Side-chain replacements at the interface of a nanobody with acyl carrier protein

The target is a bacterial acyl carrier protein with the sequence: MASTESKVRDLVNQHLSLDREPDFDVGLGESDVSSVDAVAFVKKVGEAFGVEIPAEQVAQFQNLRDLVNYLDSQAA

The starting binder is a nanobody of 120 residues with the sequence: QVQLQESGGGLVQPGGSLRLSCAASGSFSFILGMGWYRQAPGKQREQVATIGFFGIIYYADSVKGRFTISRDNAKNTVYLQMNSLKPEDTAVYYCNAEILFSIDEGVNSWGQGTQVTVSS

The predicted pose of the binder on its target:
Amino acid sequence: MASTESKVRDLVNQHLSLDREPDFDVGLGESDVSSVDAVAFVKKVGEAFGVEIPAEQVAQFQNLRDLVNYLDSQAA
Amino acid sequence: QVQLQESGGGLVQPGGSLRLSCAASGSFSFILGMGWYRQAPGKQREQVATIGFFGIIYYADSVKGRFTISRDNAKNTVYLQMNSLKPEDTAVYYCNAEILFSIDEGVNSWGQGTQVTVSS
């Protein structure tokens, strides 16, 4: 069974145009990803995991680890 | 309604430094991202630097390596450290914030601008 991080990494590869594999524990930093692209990505993540990710949670994410941790907290 | 208050502008010699601050206040749910745009006389407003969720950062090519954007989420404040300033950095610098009311609904808010002048 793929880990949450592994699933999120696959979605990053499918929906974000990053030049390099991201370090989930550090902010994405300088990238070509717009806020519109990032919001669309979060929606795709929610669809893939069958959860709704509230805007207040999205606004607090400083890196992809925060997203992974949130998804793990929602696991039944 | 959101208010953005810029500060830190001024007159500086080439090679000098300034630090801009922008604090967001008022009625809003969440700030997705904040940043700085600038407009020189007779030119279009251009994006200078922004910082958003996931730590996504943008810098214009003309400022890379010289400007650093940072954010204090607890204070809803963004900072722009401007080093090695050049005369071509002279402009009015505007703070921008993208405010969310829901994942699909938001607006952009703008500050009134702060003048940065780089001249010998």
């Amino acid at each position: 069974m793929a880990s949450t991080e592994s699933k999120v990494r696959d979605l990053v590869n499918q929906h974000l145009s990053l030049d390099r594999e991201p370090d989930f524990d550090v902010g994405l930093g300088e990238s070509d990803v717009s806020s519109v692209d990032a919001v669309a990505f979060v929606k795709k993540v929610g669809e893939a995991f069958g959860v709704e990710i509230p805007a207040e949670q999205v606004a607090q994410f400083q890196n992809l680890r925060d997203l992974v941790n949130y998804l793990d907290s929602q696991a039944a | 309604q959101v208010q953005l208050q810029e500060s830190g502008g001024g007159l500086v010699q080439p090679g000098g430094s300034l630090r801009l601050s922008c604090a967001a206040s008022g009625s809003f749910s969440f700030i997705l991202g904040m940043g700085w745009y600038r407009q020189a006389p007779g030119k279009q407003r251009e994006q200078v630097a922004t910082i958003g969720f996931f730590g996504i950062i943008y810098y214009a090519d003309s400022v890379k390596g010289r400007f650093t954007i940072s954010r204090d989420n607890a204070k809803n404040t963004v900072y722009l450290q401007m080093n090695s300033l050049k005369p071509e950095d002279t402009a009015v610098y505007y703070c921008n914030a993208e405010i969310l009311f829901s994942i699909d609904e938001g607006v952009n808010s703008w500050g009134q601008g702060t003048q940065v002048t780089v001249s010998s």

The site combines helical residues of the target, including Ala38, Val39, Phe41, Val42, Val58, Leu64 and Leu67, with loops around Leu28 and Phe61. In the starting model, binder CDR2 lays Phe53, Phe54 and Ile56 against this largely nonpolar surface and forms main-chain hydrogen bonds with both loops. CDR1 contributes Phe30, while CDR3 supplies Ile103 and Asp104 beside target Lys43. Numbering is sequential along each chain and follows no antibody scheme.

All structures and outcomes described here are computational predictions, not measurements. Each step modifies the template, meaning the best design so far, and is judged against it.

The first step, p.Ile56Lys in CDR2, is expected to reduce affinity greatly. The isoleucine rests against target Leu28 and Val33, whereas the lysine variant has no reliable placement on the target. Losing a branched hydrocarbon beside these nonpolar residues is a plausible cause.

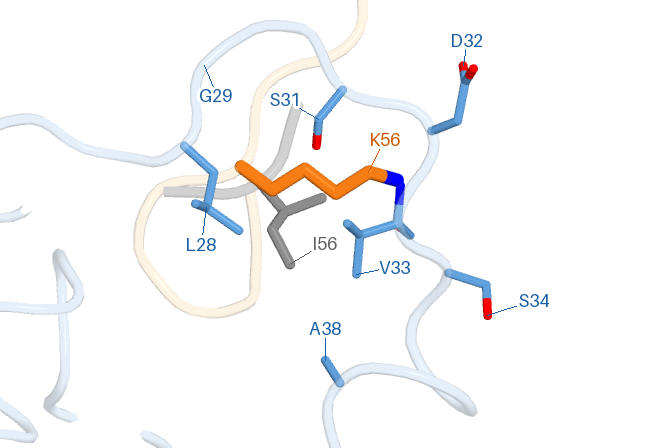
The p.Ile56Lys replacement near target Leu28 and Val33, with the old side chain in gray, the new one in orange and target residues in blue. Each close-up shows one of several predicted models, with close polar atoms joined by dashes; a bond that most other predictions lack is treated as absent in the text.

The pair p.Ile57Asp/p.Glu98Asn comes out far behind in the prediction. Binder Ile57 lies along target Gly29 and Glu30, with a main-chain hydrogen bond to the former, while Glu98 of CDR3 only grazes target Ser35. The variant's binding mode is uncertain. An aspartate might repel target Glu30, but the two replacements cannot be separated.

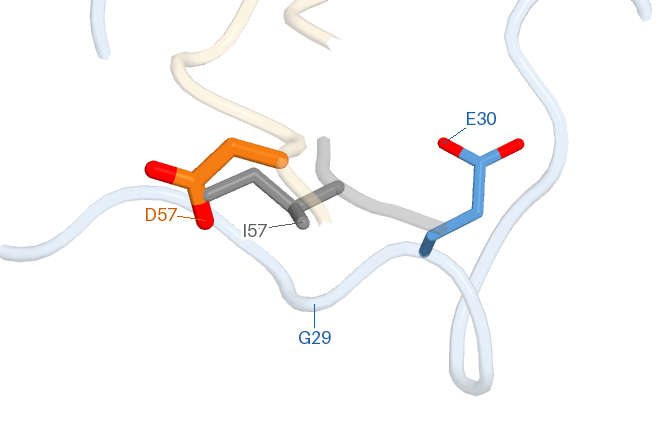
The p.Ile57Asp replacement beside target Gly29 and Glu30.

Next, p.Ile31Tyr/p.Phe54Tyr is predicted to be strongly deleterious. Ile31 of CDR1 scarcely reaches target Ala59, but binder Phe54 sits in a pocket formed by target Leu28, Phe41, Val42, Phe61, Asn63, Leu64 and Leu67. No dependable complex emerges for the variant, perhaps because the pocket offers an added hydroxyl little room or compensation for leaving water.

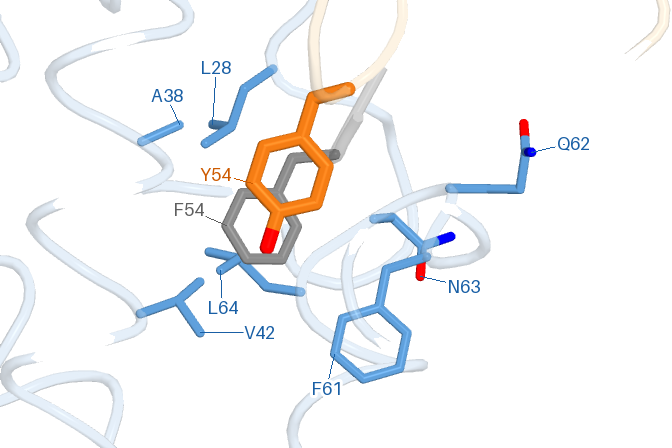
The p.Phe54Tyr replacement among target Leu28, Val42, Phe61 and Leu64.

With p.Phe53Tyr/p.Phe54Tyr, the design falls far behind in the prediction. In the template, Phe53 covers target Ala38, Val39 and Val58, next to the pocket holding binder Phe54. The variant keeps both rings yet cannot be placed with confidence, suggesting that aromatic character alone is insufficient here.

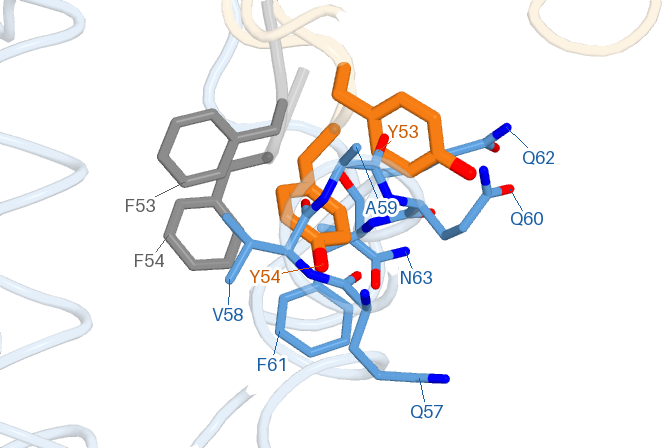
The p.Phe53Tyr/p.Phe54Tyr variant laid onto the template's pose, near target Val58, Phe61 and Asn63.

At the same positions, p.Phe53Asp/p.Phe54Asn is expected to reduce affinity sharply. The rings that cover the target helices and fill the pocket give way to short polar groups, and the model settles on no clear arrangement. Burying a carboxylate and an amide against hydrocarbon is probably costly.

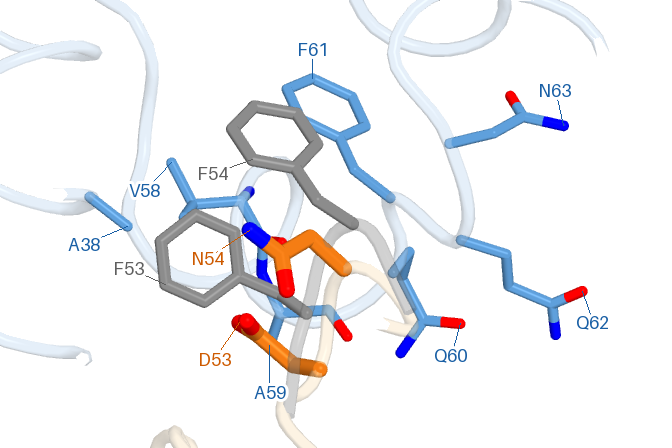
The p.Phe53Asp/p.Phe54Asn variant laid onto the template's pose, near target Ala38, Val58 and Phe61.

The combination p.Phe54Val/p.Ile56Tyr is predicted to be highly deleterious. Both original side chains touch target Leu28, so shrinking one and enlarging the other may upset their shared fit. The variant's position is too uncertain to confirm this.

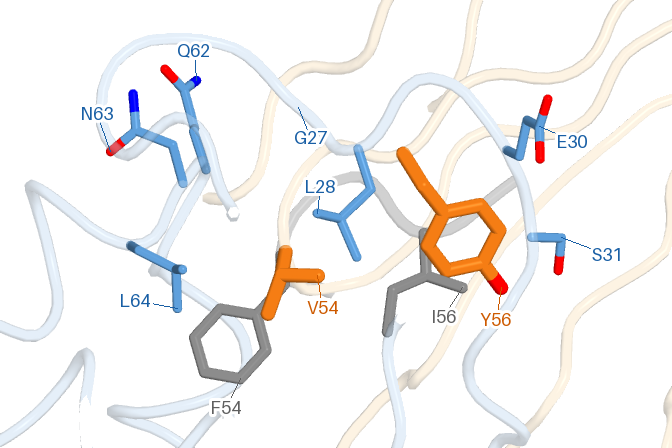
The p.Phe54Val/p.Ile56Tyr replacements with target Leu28, Ser31 and Asn63.

The step p.Phe53His/p.Asp104Asn comes out behind in the prediction. It puts a more polar ring where the binder met target Ala38, Val39 and Val58, and removes the charge that formed a salt bridge with target Lys43. Either could matter, and there is no trustworthy structure of the variant to distinguish them.

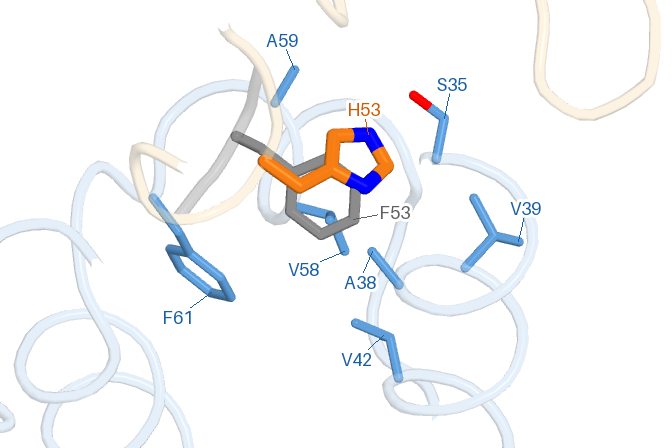
The p.Phe53His replacement facing target Ala38, Val39 and Val58.

Still on the starting template, p.Gly55Asp/p.Tyr59His is expected to enhance affinity. Binder Asp55 keeps the glycine's main-chain hydrogen bond to target Gly29, gives up the one to Gln62, and adds packing against Gly27. Where binder Tyr59 simply leaned on target Glu30, His59 hydrogen-bonds to it through both backbone and side chain. These polar contacts may outweigh the losses, which include the packing of binder Ile57 against target Gly29, although neither replacement is tested alone. Both enter the template.

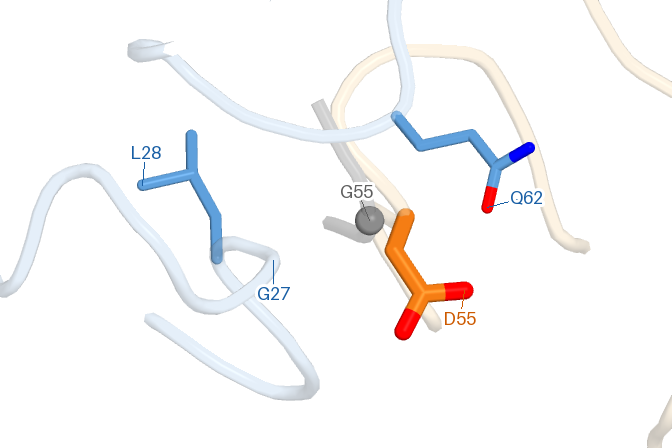
The p.Gly55Asp replacement near target Gly27, Leu28 and Gln62.

On this background, p.Phe53Val/p.Phe54Val is predicted to be deleterious. Binder Val53 still meets target Ala38, Val39 and Val58, losing only the contact with Ala59 that the ring makes in this template. Binder Val54 retains the main-chain bonds to target Leu28 and Phe61, but its packing shrinks to Leu28 and Asn63. An underfilled pocket is the likeliest explanation, and small shifts in contacts elsewhere apparently do not compensate.

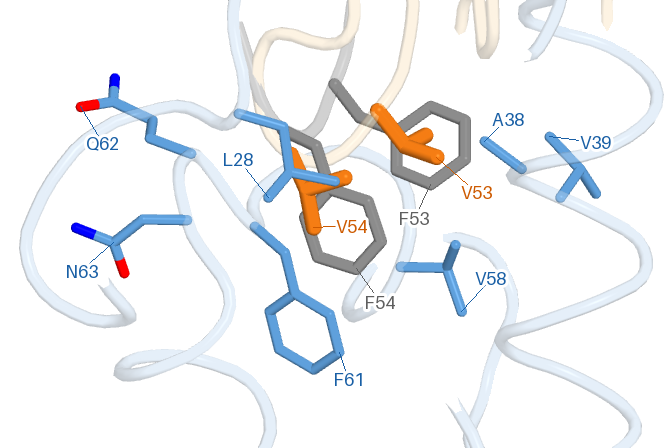
The p.Phe53Val/p.Phe54Val replacements with target Leu28, Ala38, Val58 and Phe61.

Introducing p.Phe53Lys/p.Phe54Asp leaves the design far behind in the prediction. Charged groups now stand in for the rings on the helical patch and in the pocket, and no convincing complex is found. The charges cancel overall, but each would presumably have to shed water against a mostly nonpolar surface.

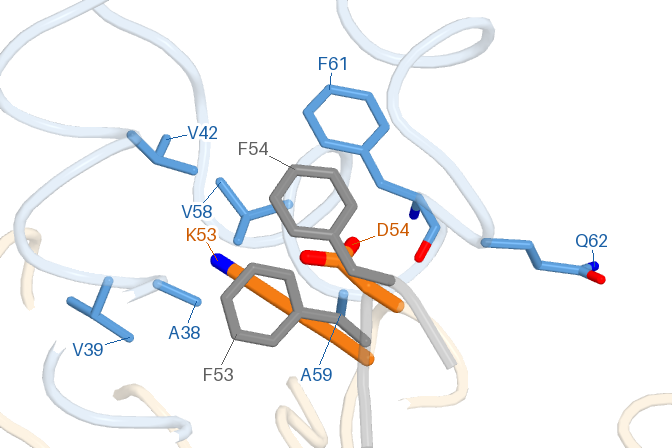
The p.Phe53Lys/p.Phe54Asp variant laid onto the template's pose, near target Val39, Val42 and Phe61.

The pair p.Phe53Leu/p.Ile56Arg is predicted to be neutral and is not retained. Binder Leu53 preserves contact with target Ala38, Val39 and Val58 and exchanges Ala59 for Phe61. Binder Arg56 stays against target Leu28 and also reaches Val33, hydrogen-bonding to its backbone, while binder Glu98 gains a hydrogen bond to target Ser35. Positive charge at position 56 can therefore be accommodated in this setting, so charge alone seems an inadequate account of the earlier lysine result.

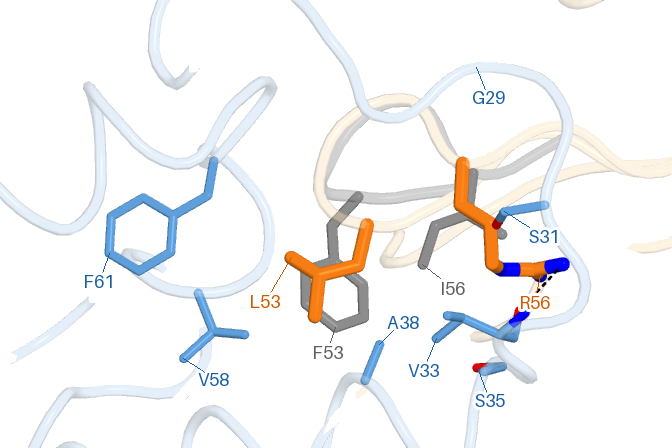
The p.Phe53Leu/p.Ile56Arg replacements with target Val33, Ala38, Val58 and Phe61.

For p.Ile56Val/p.Tyr58Pro, a large reduction in affinity is expected. In the template, Ile56 contacts target Leu28 and Tyr58 merely brushes target Glu30; the variant has no well-defined placement. Proline restricts the backbone and lacks an amide hydrogen, so it may distort CDR2, though the shorter valine could also contribute.

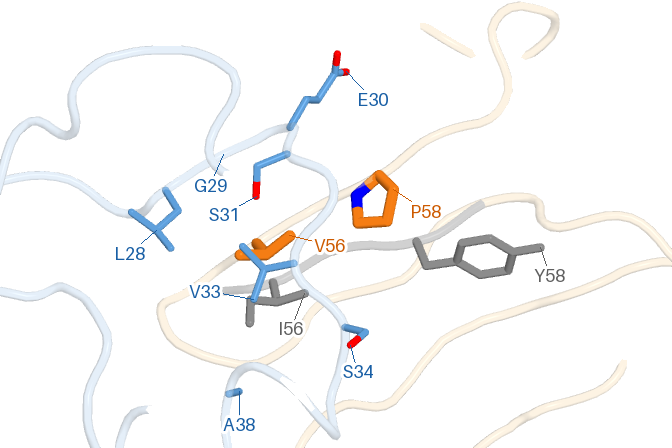
The p.Ile56Val/p.Tyr58Pro replacements alongside target Leu28, Glu30 and Val33.

The step p.Phe54Pro/p.Tyr58Thr is predicted to be severely deleterious. Binder Tyr58 has little direct contact to lose, whereas Phe54 both fills the pocket and bonds through its main chain to target Leu28 and Phe61. Proline could compromise both roles, but the model yields no credible complex in which to check.

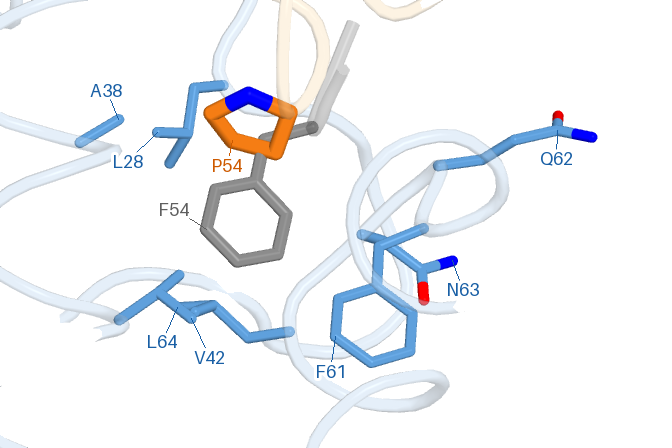
The p.Phe54Pro replacement, with the variant laid onto the template's pose, near target Leu28, Phe61 and Leu64.

Combining p.Tyr58Pro/p.Ile103Ser puts the design far behind in the prediction. Ile103 of CDR3 lies against target Val39 and Lys43, and serine offers much less nonpolar surface. As in the other variant with proline at binder position 58, the binding mode is unresolved, so the loss cannot be assigned to CDR3.

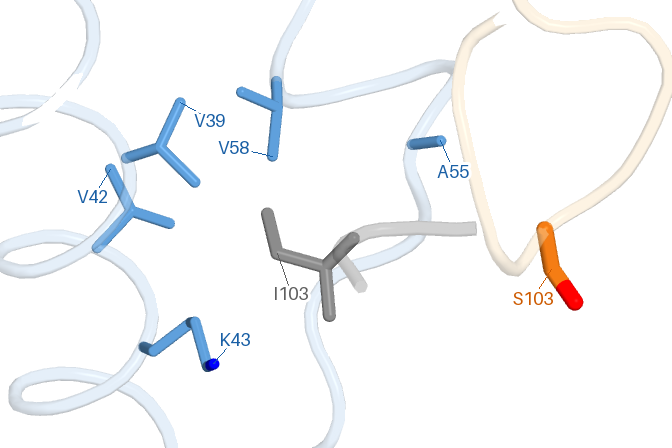
The p.Ile103Ser replacement, with the variant laid onto the template's pose, near target Val39, Val42 and Lys43.

Within CDR2, p.Gly52Ile/p.Phe53Ile comes out ahead in the prediction. Binder Gly52 has no persistent contact, whereas Ile52 reaches target Ser35. Binder Ile53 keeps target Ala38, Val58 and Ala59 while releasing Val39. Nearby, binder Leu32 gains contact with target Ser35, binder Ile56 with target Val33, and binder Ile57 adds a main-chain hydrogen bond to target Ser31. Redistributing bulk may let the loop sit more closely, and the pair is carried forward.

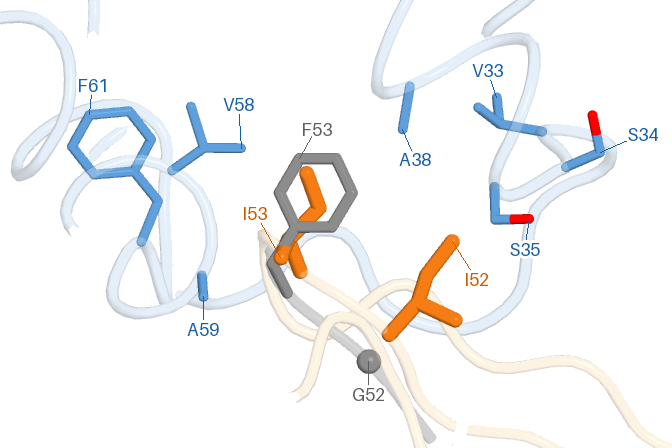
The p.Gly52Ile/p.Phe53Ile replacements with target Ser35, Ala38, Val58 and Ala59.

The next step, p.Phe30Asn/p.Phe54Ala, is expected to reduce affinity. Phe30 of CDR1 touches target Ala55 and Glu56, but asparagine keeps only Glu56. Binder Ala54 preserves the main-chain bonds while its packing contracts to target Leu28 and Asn63. Both replacements surrender nonpolar contact, and both may share the cost.

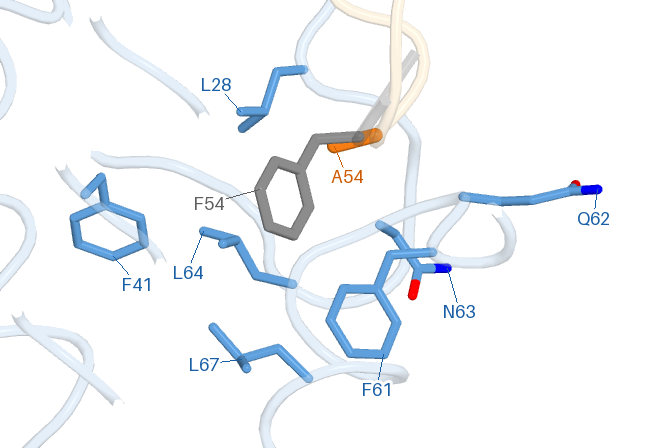
The p.Phe54Ala replacement among target Leu28, Phe41, Phe61, Leu64 and Leu67.

The single replacement p.Leu32Ile in CDR1 is predicted to be beneficial and joins the template. The leucine contacts target Ser35 and Val39, whereas the isoleucine meets Ala59. In CDR3, Leu100 gains contact with target Val58 as binder Ile103 loses it. Moving the side-chain branch closer to the backbone may improve how the loops fit together, though the exchanged contacts do not clearly explain the gain.

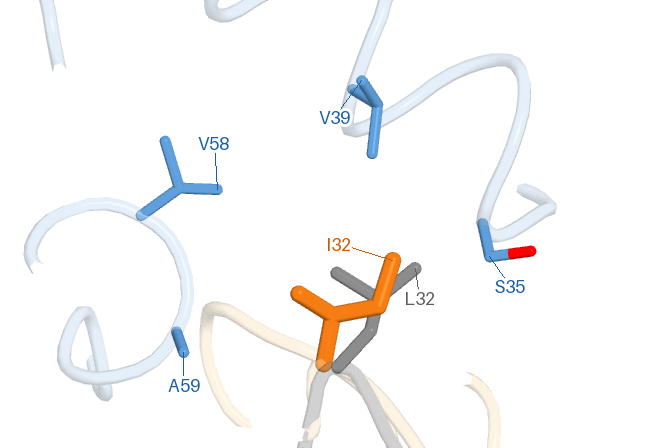
The p.Leu32Ile replacement near target Ser35, Val39, Val58 and Ala59.

Made alone, p.Phe54Val comes out behind in the prediction. Valine maintains the main-chain bonds and touches target Leu28, Asn63 and Leu64, but no longer packs against Phe41, Val42, Phe61 or Leu67. Binder Leu100 also loses target Val58. This step isolates position 54 and supports the inference that backbone pairing cannot substitute for a filled pocket.

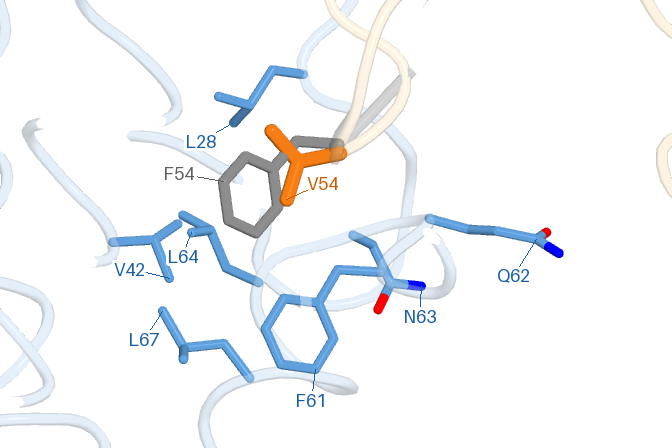
The p.Phe54Val replacement among target Leu28, Val42, Phe61, Leu64 and Leu67.

In CDR3, p.Asp104His is expected to leave affinity about unchanged, and the template keeps its aspartate. The salt bridge to target Lys43 gives way to glancing contacts with target Lys43 and Glu52. The bridge therefore seems to contribute little, as is common where water competes for charged groups.

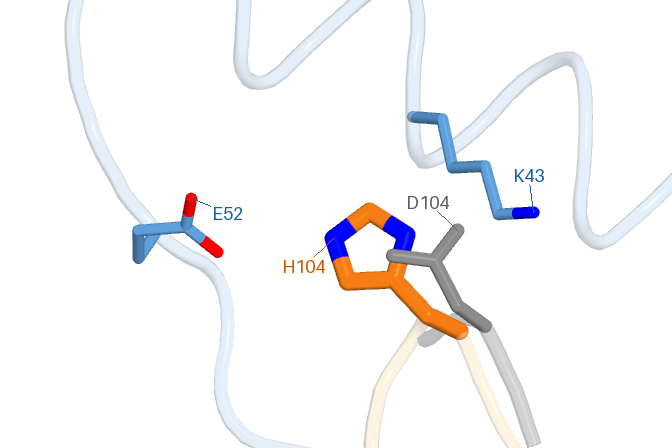
The p.Asp104His replacement beside target Lys43 and Glu52.

The best design overall carries p.Leu32Ile/p.Gly52Ile/p.Phe53Ile/p.Gly55Asp/p.Tyr59His. It comes out far ahead of the starting nanobody in the prediction, and its interface is modelled with confidence.

Its sequence is: QVQLQESGGGLVQPGGSLRLSCAASGSFSFIIGMGWYRQAPGKQREQVATIIIFDIIYHADSVKGRFTISRDNAKNTVYLQMNSLKPEDTAVYYCNAEILFSIDEGVNSWGQGTQVTVSS

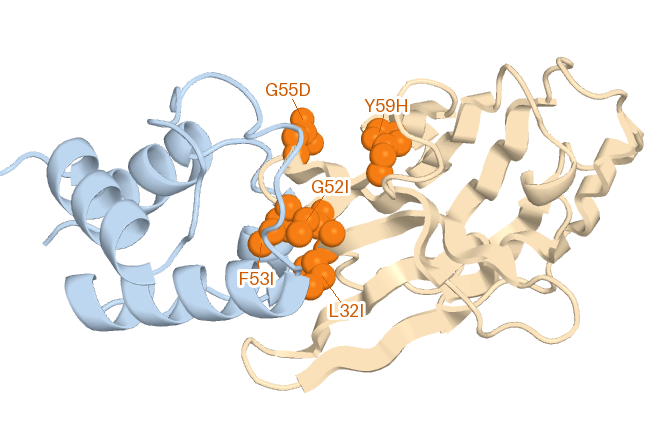
The whole final complex, with the target in pale blue, the binder in pale orange and side chains that differ from the start as orange spheres.

Against this target, the predictions favor an interface carried by CDR2, with binder Phe54 filling the pocket between target Leu28, Phe61 and the helices. Around it they favor nonpolar side chains: isoleucine at binder positions 52 and 53, supported as a pair, and at 56 and 57. Binder residues 54, 55 and 57 pair their main chain with the target loops, and Asp55 with His59 suits the polar edge around target Gly27 and Glu30. Outside CDR2, isoleucine is preferred to leucine at position 32, binder Phe30, Leu100 and Ile103 cover the target helices, and the charge at 104 appears dispensable.

The predictions disfavor shrinking binder Phe54, and every combination with a polar or charged residue at 53 or 54, aspartate at 57, or proline at 54 or 58 falls behind. Position 56 calls for caution, since lysine alone fares very poorly while arginine alongside Leu53 is tolerated. The favored binder keeps a phenyl ring in the pocket, surrounds it with branched nonpolar side chains, and leaves its CDR2 backbone free to hydrogen-bond with the target.